Designing a helical minibinder against a hemerythrin-like domain-containing protein

The target is a hemerythrin-like domain-containing protein from Bacteroidota.

Target sequence: MNRAANLLQAEHEIIINAVGLISEAGVFIGKDCSRYEKTVKELIYFYRNYADKYHHYKEEIVLFPEMGKKNELLDNGVIKEMFEHHEDFRNMLSVAEQLLEKSDYEGCGKQLRMYAEAILDHIAVENDELFQMLETVFDNEEINRIYFRFEDIDRDLGVDEKHRMEENINRLILETTSIRQ

Starting binder sequence: MNEKQLKLYILIFRSRERRFRSRLASIAARAARGESGNAEDEMIEALRKYLRDIRRLLEAILQ

This is the structural model for those sequences.
Amino acid sequence: MNRAANLLQAEHEIIINAVGLISEAGVFIGKDCSRYEKTVKELIYFYRNYADKYHHYKEEIVLFPEMGKKNELLDNGVIKEMFEHHEDFRNMLSVAEQLLEKSDYEGCGKQLRMYAEAILDHIAVENDELFQMLETVFDNEEINRIYFRFEDIDRDLGVDEKHRMEENINRLILETTSIRQ
Amino acid sequence: MNEKQLKLYILIFRSRERRFRSRLASIAARAARGESGNAEDEMIEALRKYLRDIRRLLEAILQ
């Protein structure tokens, strides 16, 4: 059983669900600026803190280095690309935030749609390529150690805060969908 | 080479091929939108990188 991949894939599902908010929030552009700003600020907070500070951090500090130690062909291939994607996401969110601060809602919406496309593709690469290698790279004991290191990171950052962000994004999705009805 | 190691090399090869195809698709899409001023140079560099990646894979298999 590959519990390390299962933990990260569960986080991927939450991140994927949040992508839907980008298009749902777009209906407020030109109709409800206050609602658009609130929704997008919460969405950017979620991606920076849940997706980057918890999820990508675990990948960058634990998973990717451990895979690279096992086989250098991974370091110079898909792992390098994943590091580059994570940095691109940080930059895209910064640009979206700057556009929001200028009240350029159309520009912000376009930037967030670019972000959505990029992060969905990135998750597919991790799920379909990188995570498929884990059982060939690591034995069960190594997988368990990686898993417990993920849990240690979540505890250090705050498990209650992680769960609060999951609950918060789900509530925001429901609120945004209800308004459109 | 054992079965687990062979499986890993196959997965690495498939990943490198998918990454290369994805890069070519990106170059083509940008060129079609007029956003790439040097699509031929980008393609040549992508090919050079792919050949280096495959050469490294072959070297690892032969060791």

Every structure and every effect described here is computed by a prediction model, and none has been confirmed by experiment.

The first design carries two mutations, isoleucine 12 to histidine and aspartate 53 to asparagine. In the starting binder, which is the first baseline, Ile12 on helix 1 packs against the target's Leu73 and Leu74, while Asp53 on helix 2 has no steady contact. The design underperforms the baseline in silico. His12 still packs on the target's Leu73 and hydrogen-bonds to its backbone, but contact with Leu74 is gone and the binder shifts. Asn53 touches nothing. A likely reason is that a polar ring replaces a purely greasy side chain at a greasy spot. The baseline stays as it was.

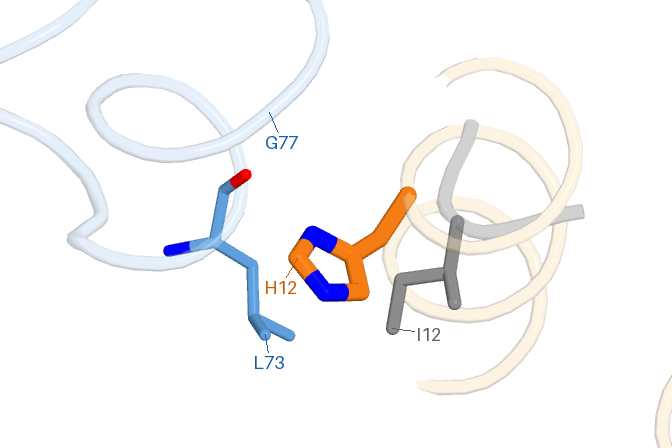
Isoleucine 12 to histidine, with the old side chain in gray, the new one in orange and the target's Leu73 and Gly77 in blue. Each close-up shows one of several predicted models, with close polar atoms joined by dashes; a bond that most other predictions lack is treated as absent in the text.

Next come leucine 8 to isoleucine and isoleucine 12 to methionine, both on helix 1. Leu8 packs on the target's Met133 and Val137, and Ile12 on Leu73 and Leu74. Together the mutations are predicted to be strongly damaging. Ile8 keeps Met133 but loses Val137, and Met12 moves to the target's Val78, Glu129 and Met133 as the binder shifts. All these side chains are hydrophobic, so the change in shape may matter more than any loss of greasiness. Neither mutation is kept.

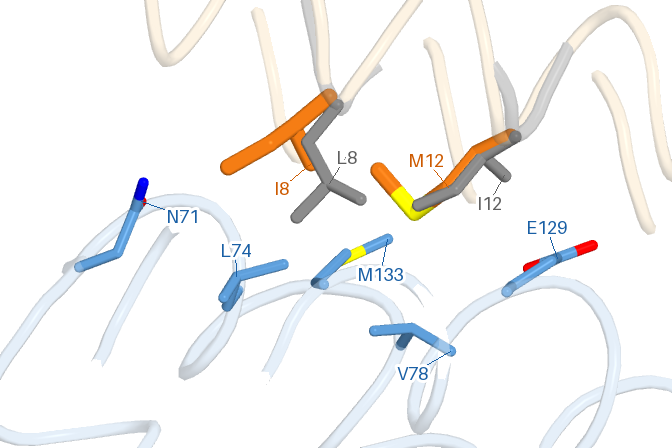
Leucine 8 to isoleucine and isoleucine 12 to methionine, beside the target's Asn71, Leu74, Val78, Glu129 and Met133.

Another design combines tyrosine 9 to leucine, leucine 11 to valine and lysine 49 to arginine. In the baseline, Tyr9 packs on the target's Leu73 and Leu11 on Met133; Lys49, on helix 2, has no steady contact. The design is predicted to bind far worse. The model no longer places the binder reliably, so new contacts cannot be read. Valine is smaller than leucine and leucine lacks tyrosine's aromatic ring, so lost packing is a possible cause, but the three effects cannot be separated. The baseline is unchanged.

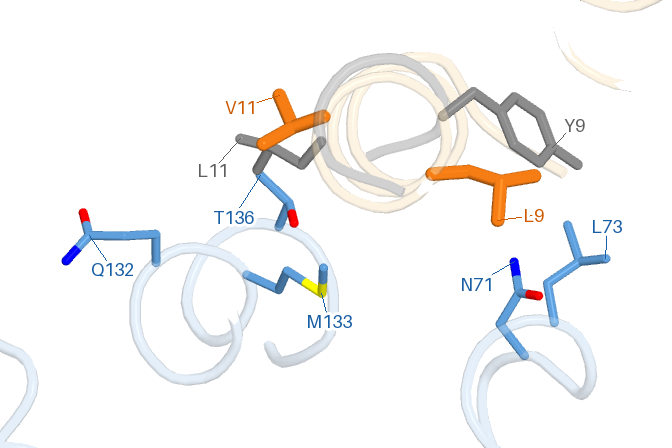
Tyrosine 9 to leucine and leucine 11 to valine, with the target's Asn71, Leu73, Gln132, Met133 and Thr136.

The following design has lysine 4 to arginine, leucine 11 to tyrosine and leucine 57 to methionine. Lys4 hydrogen-bonds to the backbone of the target's Glu135 and packs on Thr136, Leu11 packs on Met133, and Leu57 on helix 2 only grazes Leu73. In silico, this design falls far below the baseline. Again the binder's placement is uncertain. Lysine to arginine keeps the positive charge, so the bulkier, partly polar tyrosine is a plausible suspect, though nothing here isolates it. All three mutations are dropped.

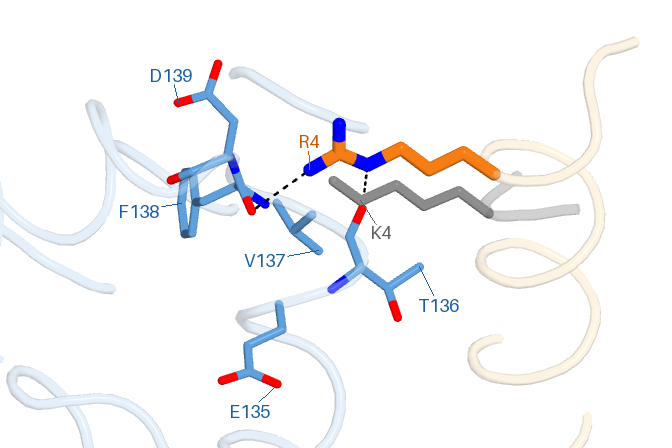
Lysine 4 to arginine, near the target's Glu135, Thr136, Val137, Phe138 and Asp139.

Two helix 2 mutations follow: arginine 48 to glutamate and arginine 56 to asparagine. Arg48 has no steady contact, and Arg56 only brushes the target's Leu73 and Asn76. The design outperforms the baseline in silico. Neither new residue touches the target steadily. Elsewhere, the binder's Arg18 gains a salt bridge with the target's Glu81 and packing on Val125, and Leu11 reaches Gln132, while Tyr9 loses Leu73 and Arg19 loses Val125 and its salt bridge with Glu129. These mixed changes do not explain the gain directly. Both mutations are carried forward in the new baseline.

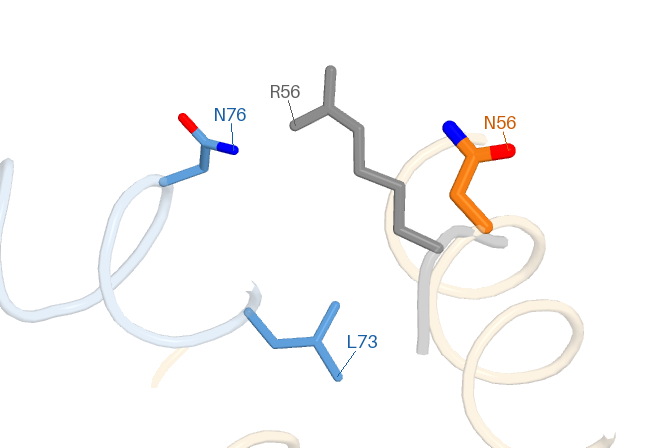
Arginine 56 to asparagine, with the target's Leu73 and Asn76.

Three helix 1 residues change in the next design: leucine 8 to serine, leucine 11 to asparagine and arginine 18 to glycine. Leu8 now packs on the target's Asn71, Met133, Thr136 and Val137, and Leu11 on Gln132 and Met133. Arg18 forms salt bridges with Glu81 and Glu129 and packs on Val125 and Glu129. The combination is predicted to be severely damaging. Ser8 retains only Met133, Asn11 and Gly18 have no steady contact, and the binder adopts a different placement. The likely reason is the joint loss of greasy surface and positive charge. The baseline stands.

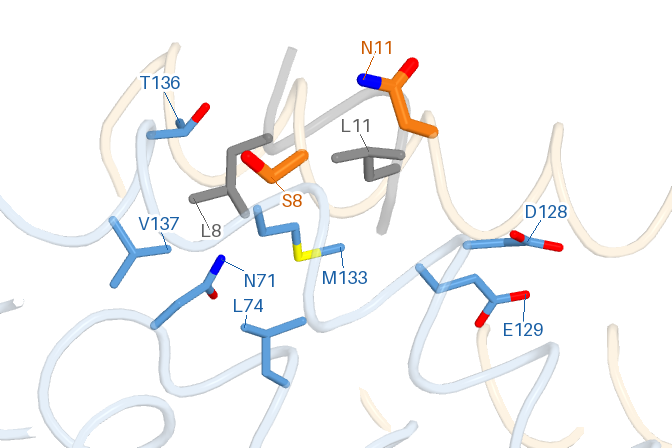
Leucine 8 to serine and leucine 11 to asparagine, beside the target's Asn71, Leu74, Asp128, Glu129, Met133, Thr136 and Val137.

Arginine 16 to glutamine is then paired with leucine 57 to arginine. Arg16 hydrogen-bonds to the backbone of the target's Leu73, and Leu57 packs on that same residue. This design is predicted to bind worse than the baseline. Gln16 makes only slight contact with Leu73 and Arg57 has no steady contact, although the binder's Tyr9 regains packing there. A shorter side chain at 16 and a charged one at 57 both seem less suited to holding Leu73. Neither is retained.

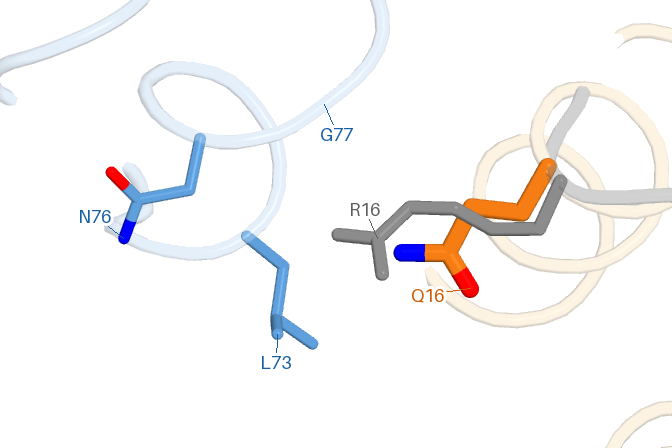
Arginine 16 to glutamine, near the target's Leu73, Asn76 and Gly77.

Leucine 8 to asparagine and leucine 11 to phenylalanine are tested together. The leucines pack on the target as before: Leu8 on Asn71, Met133, Thr136 and Val137, Leu11 on Gln132 and Met133. The pair underperforms by a wide margin in silico, and the binder has no reliable placement. Asparagine is polar where leucine was greasy, which may weaken that patch, but the larger aromatic ring at 11 could also contribute. The baseline is kept.

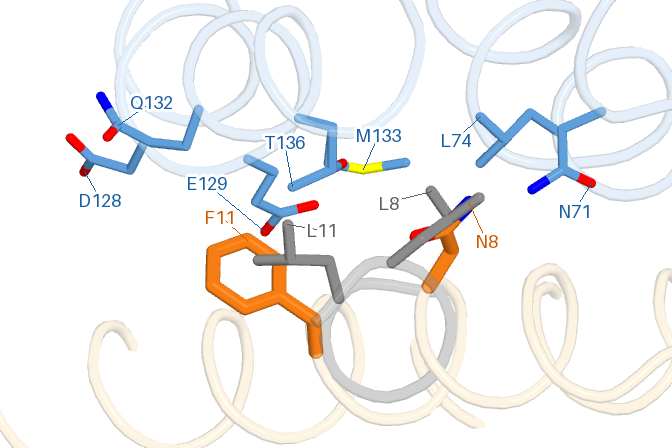
Leucine 8 to asparagine and leucine 11 to phenylalanine, with the target's Asn71, Leu74, Asp128, Glu129, Gln132, Met133 and Thr136.

A related design has leucine 8 to threonine, leucine 11 to phenylalanine and leucine 57 to histidine. The two helix 1 leucines have the contacts just described, and Leu57 packs on the target's Leu73. The result is predicted to be far worse than the baseline. Thr8 packs only on Leu74. Phe11 keeps Gln132 and Met133 and adds Glu129, while His57 packs on Gly77 and Val78 and hydrogen-bonds to Glu81. The binder shifts, and Arg18 loses Glu81 and Val125. New contacts evidently do not compensate; the smaller, more polar threonine is one possible reason. No mutation is carried forward.

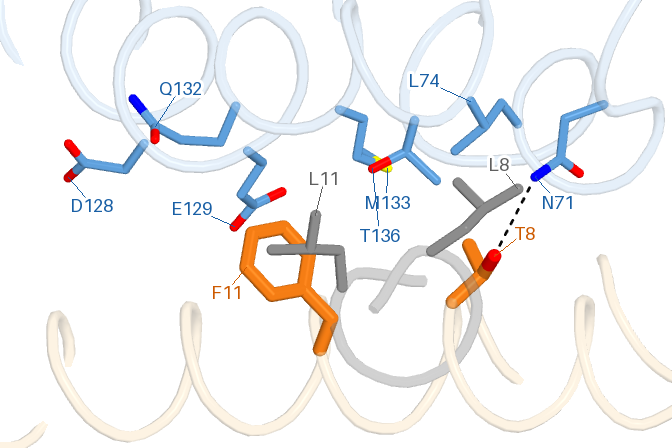
Leucine 8 to threonine and leucine 11 to phenylalanine, beside the target's Asn71, Leu74, Asp128, Glu129, Gln132, Met133 and Thr136.

Isoleucine 12 to tyrosine, serine 15 to histidine and arginine 16 to leucine come next. Ile12 packs on the target's Leu74, Ser15 hydrogen-bonds to Glu129, and Arg16 hydrogen-bonds to the backbone of Leu73. The triple change is predicted to be highly damaging. Tyr12 packs on Leu73 instead, His15 packs on Gly77, Val78 and Glu81, and Leu16 has no steady contact. Leucine cannot replace arginine's charge or hydrogen bonding, which may account for part of the loss. The baseline remains.

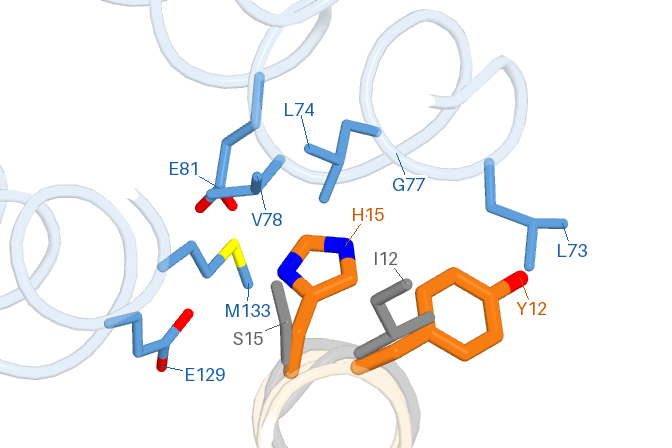
Isoleucine 12 to tyrosine and serine 15 to histidine, near the target's Leu73, Leu74, Gly77, Val78, Glu81, Glu129 and Met133.

The next pair is leucine 11 to tyrosine and arginine 16 to lysine. Leu11 packs on the target's Gln132 and Met133, and Arg16 hydrogen-bonds to the backbone of Leu73. In silico, the pair underperforms the baseline. Tyr11 keeps both contacts and adds Thr136, but Lys16 only grazes Gly77. The binder's Arg18 loses its salt bridge with Glu81, and Leu57 loses Leu73. The bulk of tyrosine may disturb these neighbors, although the pair leaves the cause open. Both mutations are set aside.

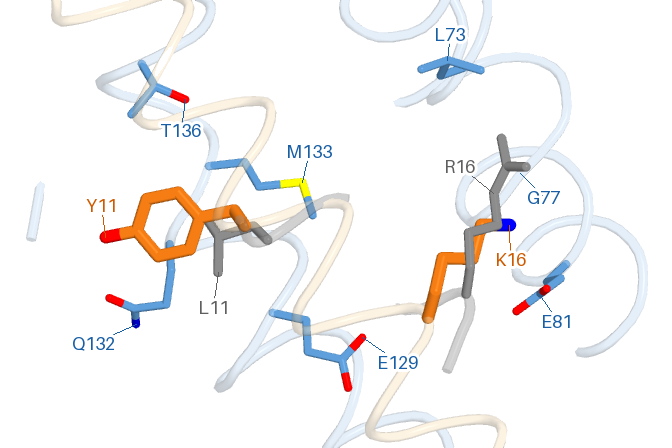
Leucine 11 to tyrosine and arginine 16 to lysine, with the target's Leu73, Gly77, Glu81, Glu129, Gln132, Met133 and Thr136.

Lysine 4 to arginine now joins leucine 8 to methionine and isoleucine 12 to histidine. Lys4 packs on the target's Thr136, Leu8 on Asn71, Met133, Thr136 and Val137, and Ile12 on Leu74. Predicted binding is far worse. Arg4 keeps Thr136. Met8 gains Leu74 but loses Thr136 and Val137, while His12 packs on Leu73 and hydrogen-bonds to its backbone, losing Leu74. Polar histidine in a greasy patch is a reasonable suspect, but not an isolated one. The baseline is unchanged.

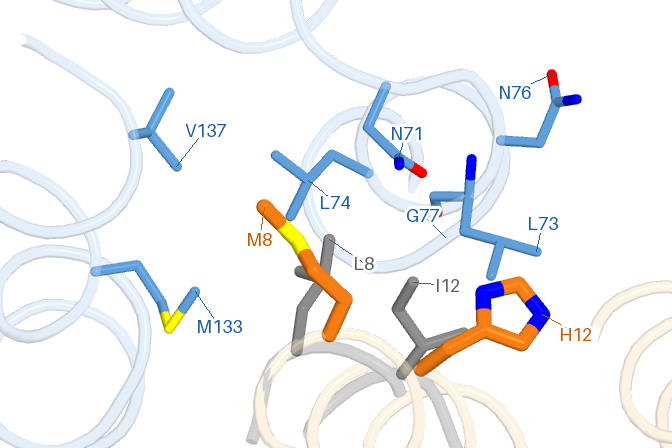
Leucine 8 to methionine and isoleucine 12 to histidine, beside the target's Asn71, Leu73, Leu74, Asn76, Gly77, Met133 and Val137.

On helix 2, isoleucine 44 to arginine is combined with alanine 60 to glutamine. Ile44 has no steady contact, and Ala60 only skims the target's Leu73. The design is predicted to bind better than the baseline. Arg44 still touches nothing, whereas Gln60 packs on Leu73 and hydrogen-bonds to Asn71; the binder's Arg16 also gains a hydrogen bond to Asn76. Glutamine's longer, polar side chain plausibly explains the new contacts at 60. Both mutations enter the baseline.

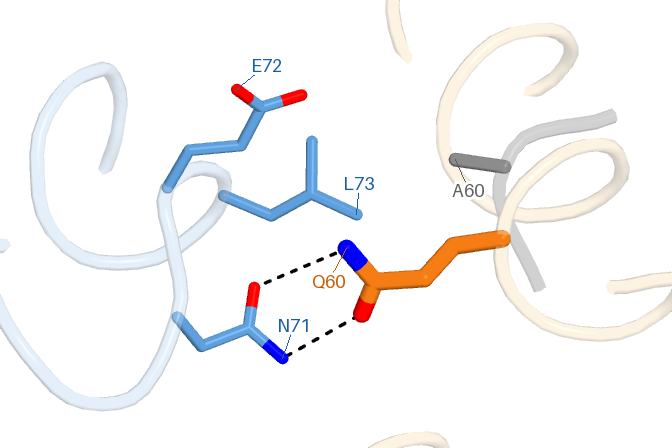
Alanine 60 to glutamine, with the target's Asn71, Glu72 and Leu73.

Three arginines on helix 1 change next: 16 to lysine, 19 to methionine and 33 to alanine. Arg16 hydrogen-bonds to the backbone of the target's Leu73 and to Asn76. Arg19 packs on Glu81 and forms salt bridges with Glu81 and Glu84; Arg33 has no steady contact. Together these mutations are predicted to be advantageous. Lys16 forms a salt bridge with Glu81, and Met19 packs on Glu81 and Val125. Ala33 stays clear of the target. Arg14 and Ile12 gain contacts, while Gln60 loses its hydrogen bond to Asn71. One reading is that Lys16 supplies charge for Glu81 while Met19 offers a greasy surface to Val125. All three are carried forward.

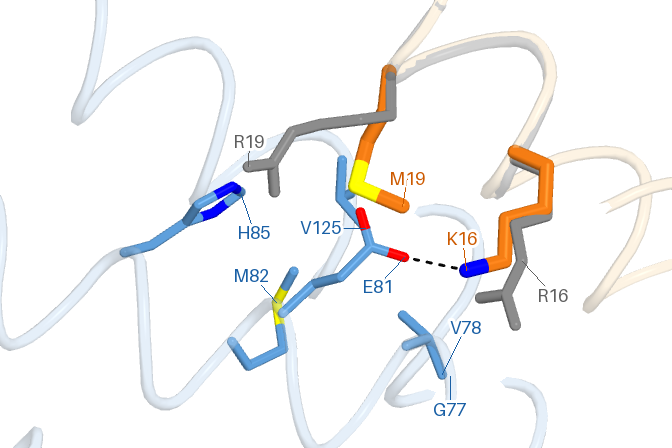
Arginine 16 to lysine and arginine 19 to methionine, near the target's Gly77, Val78, Glu81, Met82, His85 and Val125.

From this baseline, a design takes lysine 4 to aspartate, methionine 19 to asparagine and glutamine 60 to tyrosine. Lys4 packs on the target's Thr136, Met19 on Glu81 and Val125, and Gln60 on Leu73. The design is predicted to perform far worse. Asp4 keeps Thr136, Asn19 hydrogen-bonds to Glu81 but loses Val125, and Tyr60 packs on Asn71 and Leu73 and hydrogen-bonds to Asn71. Arg14 loses its contacts with Asp128 and Glu129. Smaller, polar asparagine is a poorer match for Val125, which may contribute. None of the three is kept.

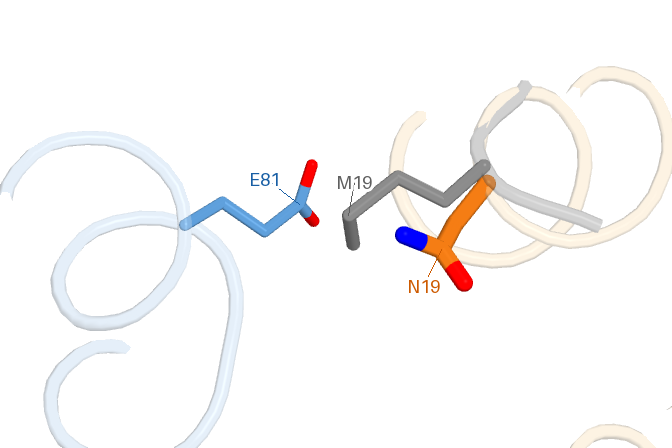
Methionine 19 to asparagine, with the target's Glu81.

Lysine 7 to arginine, arginine 18 to lysine and lysine 49 to glutamate form the next design. Lys7 packs on the target's Thr136. Arg18 packs on Ala124, Val125, Asp128 and Glu129, with salt bridges to both acids, and Lys49 forms a salt bridge with Glu81. The outcome is predicted to be strongly damaging. Arg7 adds a hydrogen bond to Gln132, Lys18 keeps only its salt bridge with Glu129, and Glu49 has no steady contact. Reversing the charge at 49 near an acidic residue is a likely contributor. The baseline stays in place.

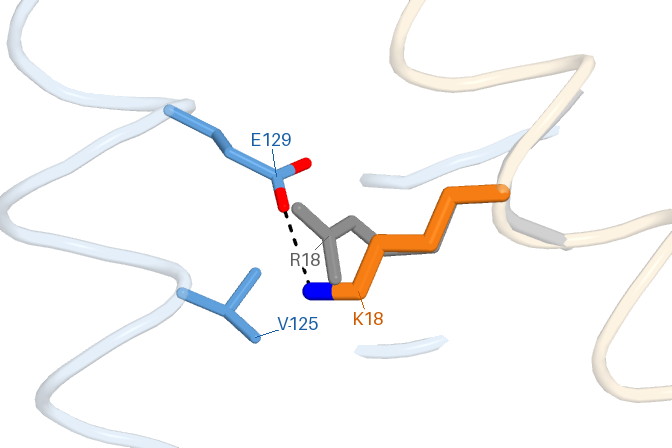
Arginine 18 to lysine, beside the target's Val125 and Glu129.

Arginine 18 to lysine returns, this time with leucine 57 to isoleucine. Arg18 has the contacts just listed, and Leu57 packs on the target's Leu73. The pair is predicted to be tolerated, performing about as well as the baseline. Lys18 keeps both salt bridges and its packing on Ala124, Val125 and Glu129, and Ile57 still packs on Leu73. Charge is preserved at one position and greasiness at the other, which fits the small effect. With no gain, neither mutation is adopted.

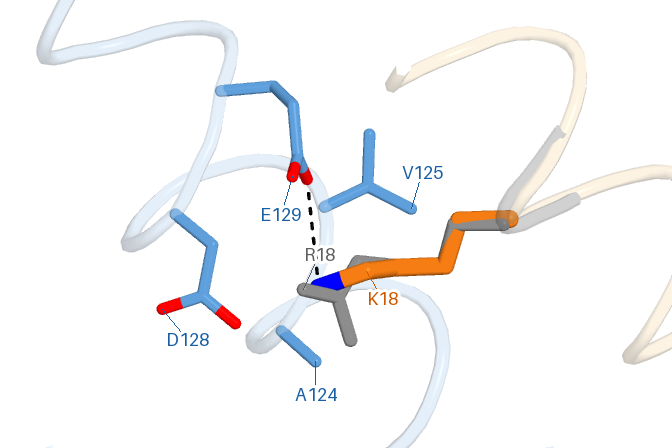
Arginine 18 to lysine, with the target's Ala124, Val125, Asp128 and Glu129.

The best design is therefore the baseline that gained lysine 16, methionine 19 and alanine 33, on top of glutamate 48, asparagine 56, arginine 44 and glutamine 60. It is predicted to bind far better than the starting binder.

Best binder sequence: MNEKQLKLYILIFRSKERMFRSRLASIAARAAAGESGNAEDEMREALEKYLRDIRNLLEQILQ

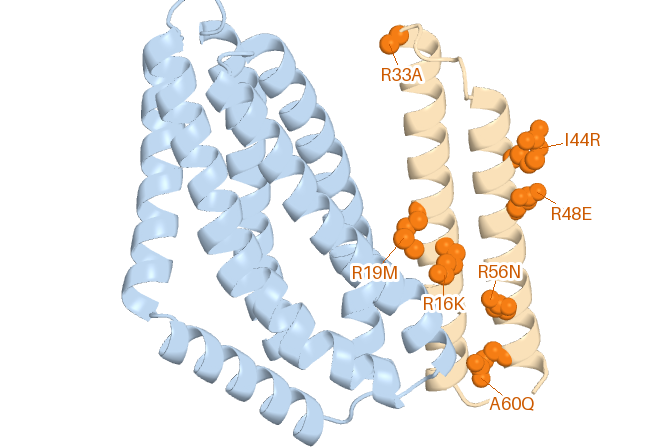
The whole complex of the best design, with the target in pale blue, the binder in pale orange and the side chains that differ from the start as orange spheres.

The predictions favor a greasy stripe on helix 1 of the binder. Leu8, Leu11 and Ile12 meet the target's Leu73, Leu74, Met133 and Val137, and every design that alters any of them is predicted to be worse. Polar, smaller, aromatic and even similarly greasy replacements all appear in those designs, but never alone, so the cost of each is uncertain. At 57, isoleucine appears tolerated in place of leucine; arginine and histidine occur only in worse combinations.

Around that stripe, the target's acidic Glu81, Asp128 and Glu129 favor positive charge. Arg14 and Arg18 serve Asp128 and Glu129, while Lys16 and Lys49 serve Glu81. Lysine can apparently stand in for arginine at 18, but glycine there and glutamate at 49 both occur in much worse designs. Lysine at 16 depends on its company: it appears in one worse design and one better one. Methionine at 19 suits the space beside Val125, and glutamine at 60 suits Leu73, though each arrived with other mutations. Away from the target, changes at 33, 44, 48 and 56 accompany gains that the contacts do not fully explain. The predictions advise against disturbing the greasy stripe or placing negative charge near the target's acids; the binder's Asp53, close to Glu81, remains a possible weak point, since its only tested replacement came with a change at Ile12.